Scientist: The starting design is an antibody Fv against a cupin type-2 domain-containing protein from Actinomycetes.

Target: MLVTGDSAARHEFGGFEFRPLAVPSTGSTEIALWTVDVPEGGDGTPHSASKEEVFYVLSGSVTIQGQTAGPGDAIVVPPNTELSLTGGPARVVVATSVGITGTLADGRTITPPWSV

Starting design: VH: EVQLVQSGAEVKKPGASVKVSCKASGYTFTDSLIHWVRQAPGQGLEWIGGINARSGVIKYRQKFQGRVTMTADTSTSTVYMELSSLRSEDTAVYYCAREEDQEGPDDTFIGFDVWGQGTLVTVSS VL: DVQVTQSPSSLSASVGDRVTITCRSSQSLKFFFGKNVLSWYLHKPGKAPQLLIYEGSNRASGVPDRFSGSGSGTDFTLTISSLQPEDFATYYCMQFYNMIYTFGQGTKVEIK

The two are predicted to dock like this:
């Protein structure tokens, strides 16, 4: 099934914009994929994820775990490893597994609405 | 019925420590964070810190870092707060409060919905 | 630490009055899913605080509908549409930002 970027849901947080493309609500059962737009000077909330995430930069630059990536670069973050998205502006593709959850620095667990 | 019941009032001298307990009942203890909030005479409410009852992860307000210790005992559904090196300005009513740790795709911040009755700690020479 | 300021510090009002209290944060309180992580509490001497409003505008269970919250980002308002005798108390907002909770200094609502 085709999910066009223009028709994707949009979730905004502090200038970050998440657009789910391949997720359970759009018909995916195993692999999840969304984009995130990182604002200029972005300072994402530190968190860890329950599953591996691959961050592929489409445009701009972003810093993840102290490594700055530009267009065509990919960063792999293992499960349960703290990260944040900083820097920007950038557009980043995130690929992961369906069922991913996040854990905040105070130990509470969240399920991102762009992942379901 | 959801309840938080705290230990009784304490009188301490400067330099001592105090340990206040907060026993939860009527809900699944590990589905919550427990926070500690104090009010000194004539002052407003002040958040001290909190502990995740499931994971044991703790956050403290910076000014209490190094003097406060929080622990949770899941077998008794009890949280403890210990404050050391007491000063007269630590005289206050200390409250514990629950924040539910809502899991799932529609997680929300509910605030501190259930509070203990408060524990007066008096620090005087 | 992020600062939060309430105004006014106190006010006098009569039963039946409409009362508004404001809370301003030095940082935007929008969080995941666009939710404003700010809550309002009522506090009477000798009693524990009581949650009134969470996420900026949602009434907690059992809270009368005369209490309402509004606002977004940095500016939030608690409104009591028709003040009742039991509403004379001190009101606090509480923000959550960067894993830290911070109360406003409080607003005392007194009978005129």
């Amino acid at each position: 099934m085709l999910v066009t970027g223009d028709s994707a849901a949009r979730h905004e947080f502090g200038g970050f914009e998440f657009r789910p493309l391949a997720v359970p609500s759009t018909g995916s059962t195993e692999i999840a994929l969304w984009t995130v737009d990182v604002p200029e000077g972005g300072d994402g909330t530190p968190h860890s994820a329950s599953k591996e995430e691959v961050f592929y930069v489409l445009s701009g630059s972003v810093t993840i775990q102290g490594q700055t990536a530009g267009p065509g670069d990919a960063i792999v973050v293992p499960p349960n490893t703290e990260l944040s998205l900083t820097g920007g502006p950038a557009r980043v593709v995130v690929a992961t597994s369906v069922g991913i959850t996040g854990t905040l620095a105070d130990g509470r667990t969240i399920t991102p609405p762009w992942s379901v | 019925e959801v309840q938080l019941v705290q230990s009784g009032a304490e009188v301490k001298k400067p330099g001592a420590s105090v340990k206040v307990s907060c026993k939860a009942s009527g809900y699944t203890f590990t589905d919550s964070l427990i926070h500690w909030v104090r009010q000194a005479p004539g002052q407003g409410l002040e958040w001290i810190g909190g502990i995740n009852a499931r994971s044991g992860v703790i956050k403290y307000r910076q000014k209490f870092q190094g003097r406060v210790t929080m622990t949770a005992d899941t077998s008794t559904s009890t949280v403890y707060m210990e404050l050391s090196s007491l000063r007269s300005e630590d005289t206050a009513v200390y409250y514990c409060a629950r924040e539910e740790d809502q899991e799932g795709p529609d997680d929300t911040f509910i605030g501190f919905d259930v509070w203990g009755q408060g524990t007066l700690v008096t620090v005087s020479s | 630490d992020v600062q939060v300021t309430q105004s006014p510090s106190s006010l006098s009002a009569s039963v039946g009055d409409r009362v508004t209290i404001t809370c301003r944060s030095s940082q935007s309180l929008k969080f995941f899913f666009g939710k404003n992580v700010l809550s309002w509490y009522l506090h009477k001497p000798g009693k524990a605080p009581q949650l009134l409003i969470y996420e900026g505008s949602n009434r907690a269970s059992g809270v009368p509908d005369r209490f309402s919250g509004s606002g977004s980002g940095t500016d939030f308002t608690l409104t009591i549409s028709s003040l009742q005798p039991e509403d004379f108390a001190t009101y606090y907002c509480m923000q959550f930002y960067n894993m830290i909770y911070t109360f406003g200094q409080g607003t005392k609502v007194e009978i005129k």

How does it sit?

Colleague: The structures and outcomes here are a model's predictions, unverified by experiment. Numbering is sequential along each chain.

Heavy-chain E99 forms a salt bridge with target R108, which also hydrogen-bonds to light-chain Y101. Heavy-chain L33, N52, V57 and K59 line target A105 to R108. Light-chain F31, F32, F33 and M99 cover a largely hydrophobic surface including target F13, L104, I110 and P113.

Scientist: In the first trial, what does heavy-chain D107Y do to binding?

Colleague: It strengthens predicted binding. The aspartate hydrogen-bonds to the backbone of target T111. Tyrosine instead hydrogen-bonds to target R108 and rests against R108 and I110, probably burying surface that a small carboxylate cannot. This becomes the working design.

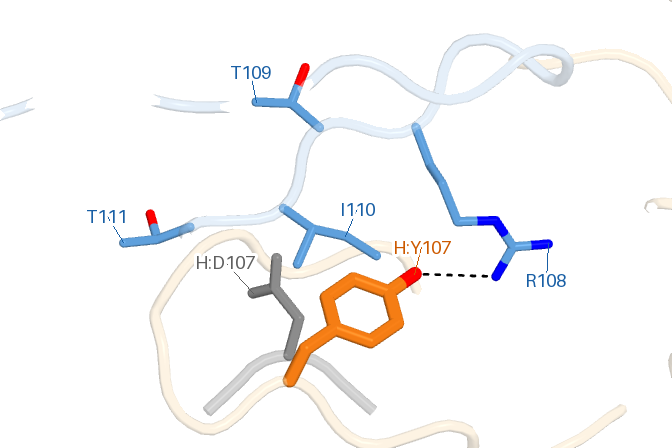
Heavy-chain D107Y, with the old side chain gray, the new one orange and target R108 to T111 blue. These views use one predicted model apiece and draw its polar contacts as dashes; the description keeps to bonds found in a majority of the models.

Scientist: I only have budget for variants that improve binding. Does heavy-chain G104E qualify?

Colleague: It doesn't; predicted binding goes down. Glycine grazes target T111, while glutamate finds no stable partner. Although light-chain K30 gains a backbone hydrogen bond with target G14, the heavy-chain loop may need glycine's flexibility.

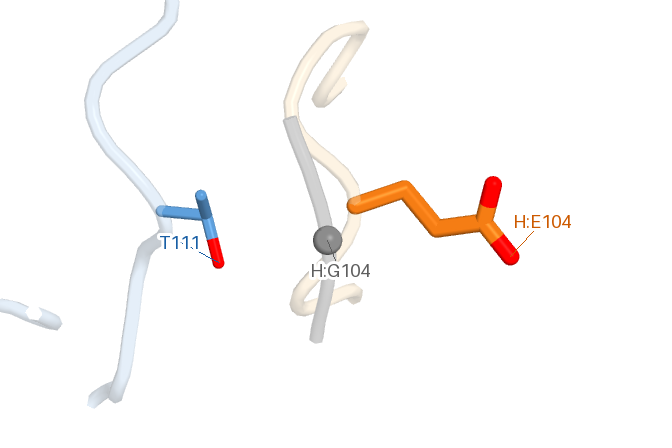
Heavy-chain G104E with target T111.

Scientist: Assess whether light-chain F33R with Y101F damages binding.

Colleague: It does; modelled binding suffers. Arginine keeps position 33 against target P113, but removing the hydroxyl at 101 removes its hydrogen bond to target R108. Either mutation could be responsible.

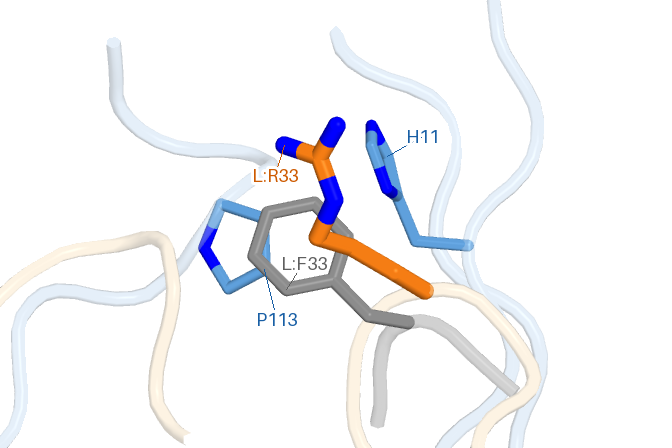
Light-chain F33R with target H11 and P113.

Scientist: Is the variant with heavy-chain G104Q and F109E predicted to be the better binder?

Colleague: No, predicted worse. Neither new side chain holds a target contact. The ring at 109 is no longer there to meet target R108, and heavy-chain Y107 loses its hold on target R108 and I110. That ring may support the tyrosine, though this trial doesn't isolate it.

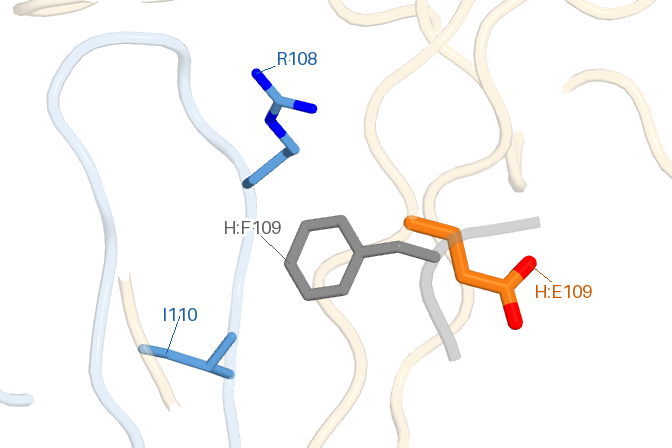
Heavy-chain F109E with target R108 and I110.

Scientist: What do heavy-chain Y107W and light-chain F96E do to binding?

Colleague: They are predicted to weaken it. Tryptophan reaches target I110 and P113 but gives up the hydrogen bond to R108. Glutamate loses the faint contact that light-chain F96 makes with target D106 and R108. A new salt bridge from light-chain K30 to target D43 apparently cannot compensate.

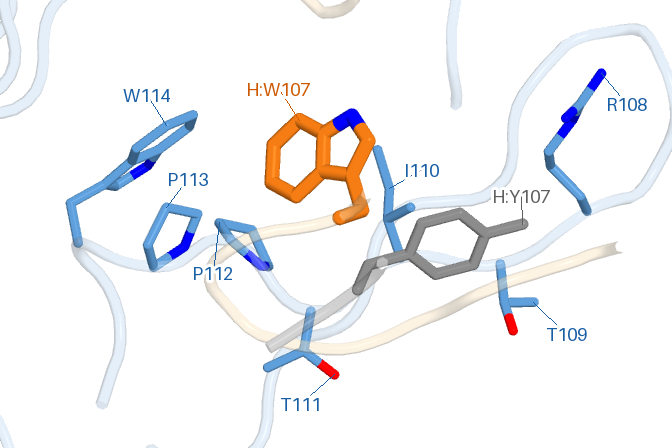
Heavy-chain Y107W with target R108 to W114.

Scientist: Does heavy-chain E99W with light-chain F31M earn a place in my budget?

Colleague: It doesn't; computed binding goes down. Tryptophan lies against target R108 but cannot pair with its charge, a role that passes to heavy-chain D101. Methionine meets target T45, whereas phenylalanine covers F13 and L104. Both changes could contribute.

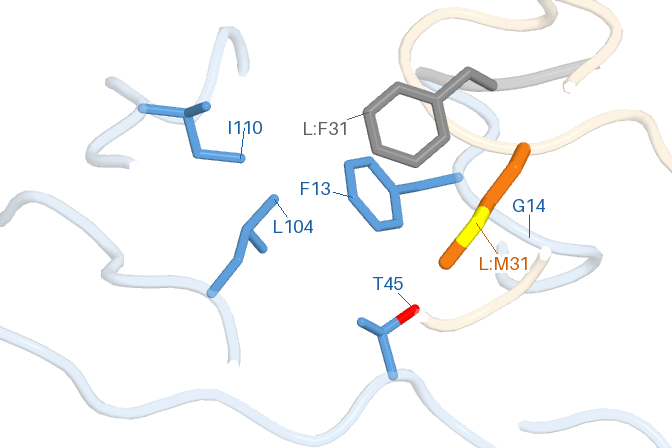
Light-chain F31M with target F13, T45 and L104.

Scientist: Assess whether heavy-chain F109Y with light-chain F33L damages binding.

Colleague: It does; predicted binding suffers. With the added hydroxyl, residue 109 only brushes target R108, while leucine retains the contact with target P113. These small differences don't clearly explain the decline.

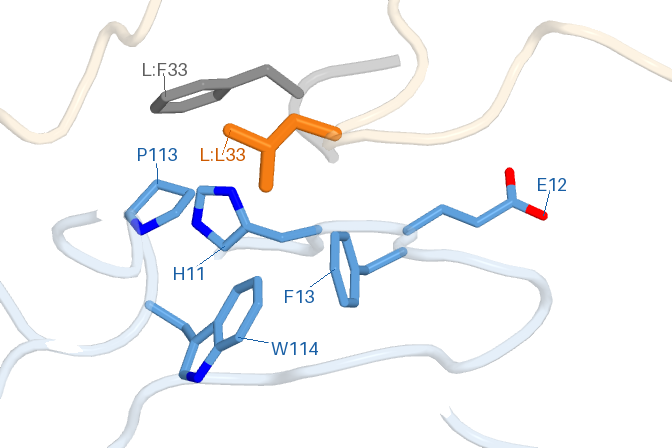
Light-chain F33L with target F13, P113 and W114.

Scientist: Is heavy-chain S55G with G104L predicted to bind better?

Colleague: No, predicted far worse. The original residues merely skim target G107 and T111, respectively, and the variant cannot be placed reliably on the target. Adding one glycine and removing another may alter both loops, but there are no dependable contacts to interpret.

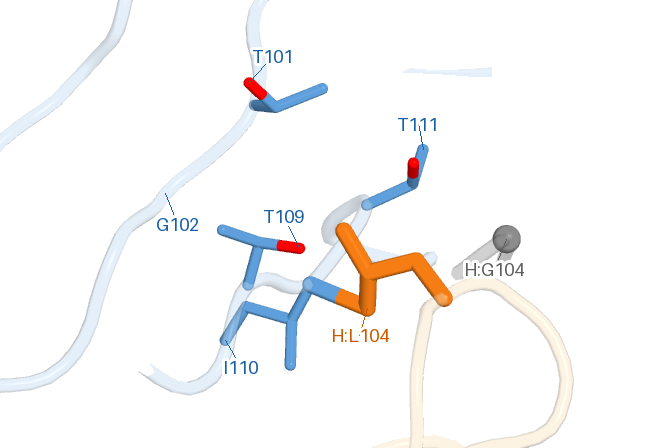
Heavy-chain G104L with target T109, I110 and T111.

Scientist: What do light-chain F32L and M99F do to binding?

Colleague: They greatly strengthen predicted binding. Leucine keeps target F13 but lets go of I110. Phenylalanine covers target L104, A105 and D106 as methionine does, perhaps more snugly with its rigid ring.

Nearby, light-chain F31 gains a backbone hydrogen bond with target G14, and light-chain F33 reaches target F13. Heavy-chain Y107 switches its hydrogen bond from target R108 to the T111 backbone. The gain may come from this wider resettling, and neither mutation can take sole credit. Both join the working design.

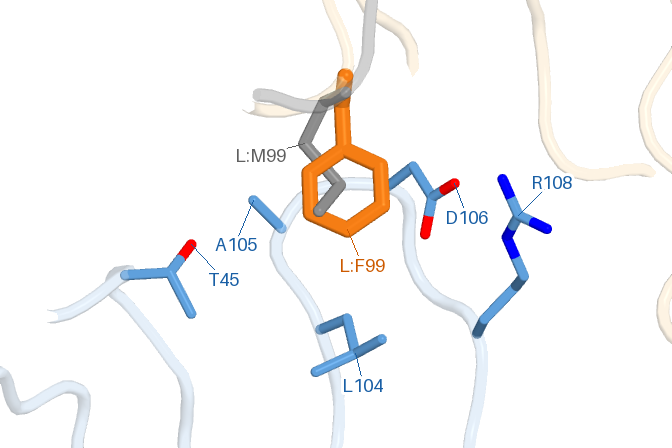
Light-chain M99F with target L104, A105 and D106.

Scientist: Does heavy-chain E100Y with light-chain F31L qualify for my budget?

Colleague: It doesn't; expected binding goes down. Position 100 loses its marginal contact with target R108. Leucine preserves the backbone bond with target G14 but leaves T45. The hydrogen bonds from light-chain N98 to target T45 and heavy-chain Y107 to target T111 also disappear.

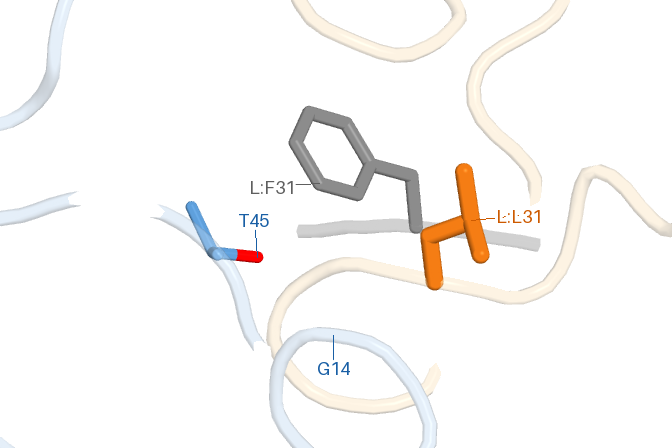
Light-chain F31L with target G14 and T45.

Scientist: Assess whether heavy-chain V57N with light-chain F33V damages binding.

Colleague: It does; modelled binding suffers badly. Asparagine stays against target D106 and G107 and adds a hydrogen bond to the A105 backbone. But light-chain F33 spans target F13, I110, P113 and W114 in the working design, whereas the short valine only grazes E12. Losing that hydrophobic cover plausibly outweighs the new bond.

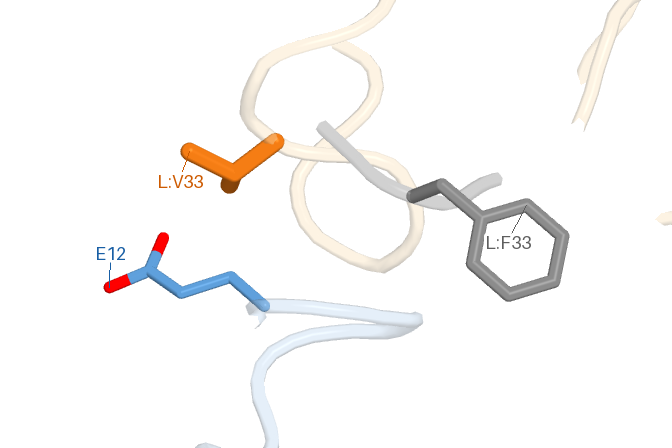
Light-chain F33V with target E12, the old binder laid onto the new pose.

Scientist: Is the light-chain F31Q variant predicted to be the better binder?

Colleague: No, predicted worse. The backbone bond with target G14 survives, but contact with target T45 goes, as do the hydrogen bonds from light-chain N98 to target T45, heavy-chain N52 to target D106 and heavy-chain Y107 to target T111. This single mutation suggests that the ring helps seat the wider interface.

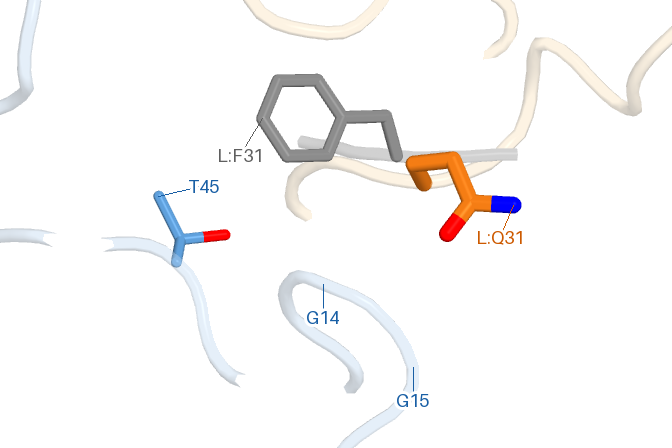
Light-chain F31Q with target G14, G15 and T45.

Scientist: What do heavy-chain Y107F and light-chain F99Y do to binding?

Colleague: They sharply weaken predicted binding. Without its hydroxyl, residue 107 lies against target R108 and I110 but loses the bond to T111. Tyrosine at 99 still covers target L104 to D106, yet light-chain F31 loses target G14 and T45. The missing hydroxyl, the added one or both may be at fault.

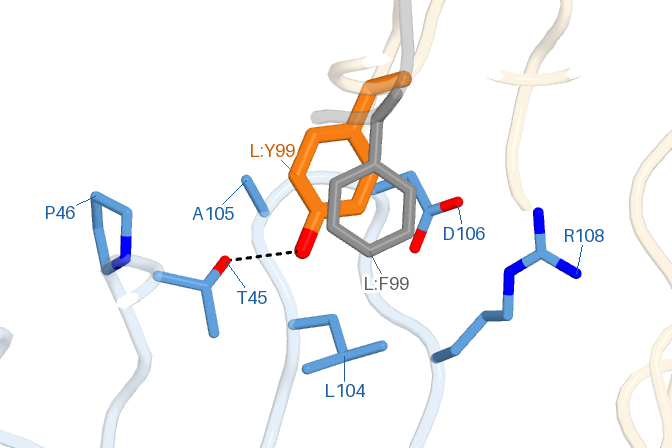
Light-chain F99Y with target T45, L104, A105 and D106.

Scientist: On the same budget, does heavy-chain L33E qualify?

Colleague: It doesn't; computed binding falls steeply. Leucine nestles against target D106 and R108, while the glutamate variant has no trustworthy bound arrangement. A negative charge so near target D106 may be repelled despite the neighbouring arginine.

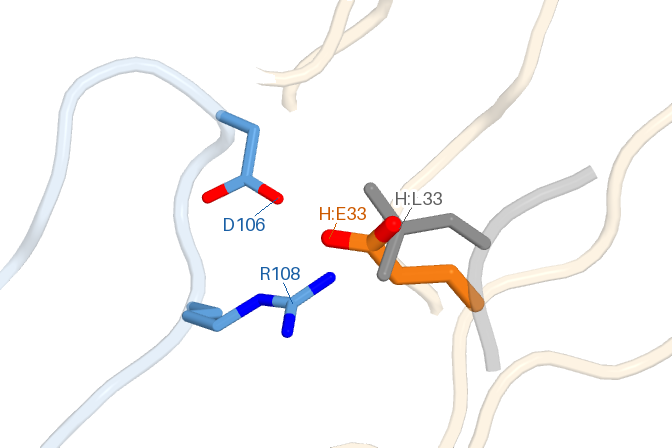
Heavy-chain L33E with target D106 and R108.

Scientist: Which design is best overall?

Colleague: The one carrying heavy-chain D107Y and light-chain F32L and M99F. It is predicted to bind far better than the start, with moderate confidence in its interface.

Final design: VH: EVQLVQSGAEVKKPGASVKVSCKASGYTFTDSLIHWVRQAPGQGLEWIGGINARSGVIKYRQKFQGRVTMTADTSTSTVYMELSSLRSEDTAVYYCAREEDQEGPDYTFIGFDVWGQGTLVTVSS VL: DVQVTQSPSSLSASVGDRVTITCRSSQSLKFLFGKNVLSWYLHKPGKAPQLLIYEGSNRASGVPDRFSGSGSGTDFTLTISSLQPEDFATYYCMQFYNFIYTFGQGTKVEIK

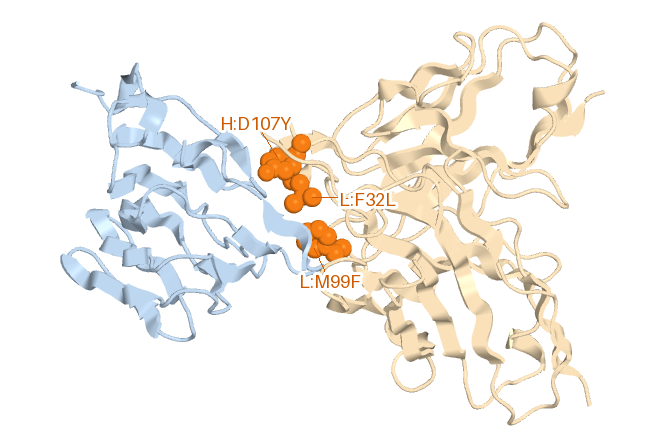
The final complex, with the target pale blue, the binder pale orange and side chains that differ from the start as orange spheres.

Scientist: What does this target want from a binder?

Colleague: The predictions favor surrounding target R108 with an acid at heavy-chain 99, a tyrosine at light-chain 101 and a nonpolar leucine at heavy-chain 33. Tyrosine at heavy-chain 107 supplies both packing on target I110 and a hydrogen bond.

On the light chain, they favor phenylalanine at 31 against target T45 and at 33 over the hydrophobic patch around target F13 and P113, together with the pairing of leucine at 32 and phenylalanine at 99.

They argue against glutamate at heavy-chain 33 or 104 and glutamine at light-chain 31. Less certainly, because the evidence comes from paired mutations, they discourage other replacements of heavy-chain G104, replacing heavy-chain Y107 or F109, and removing the ring at light-chain 33.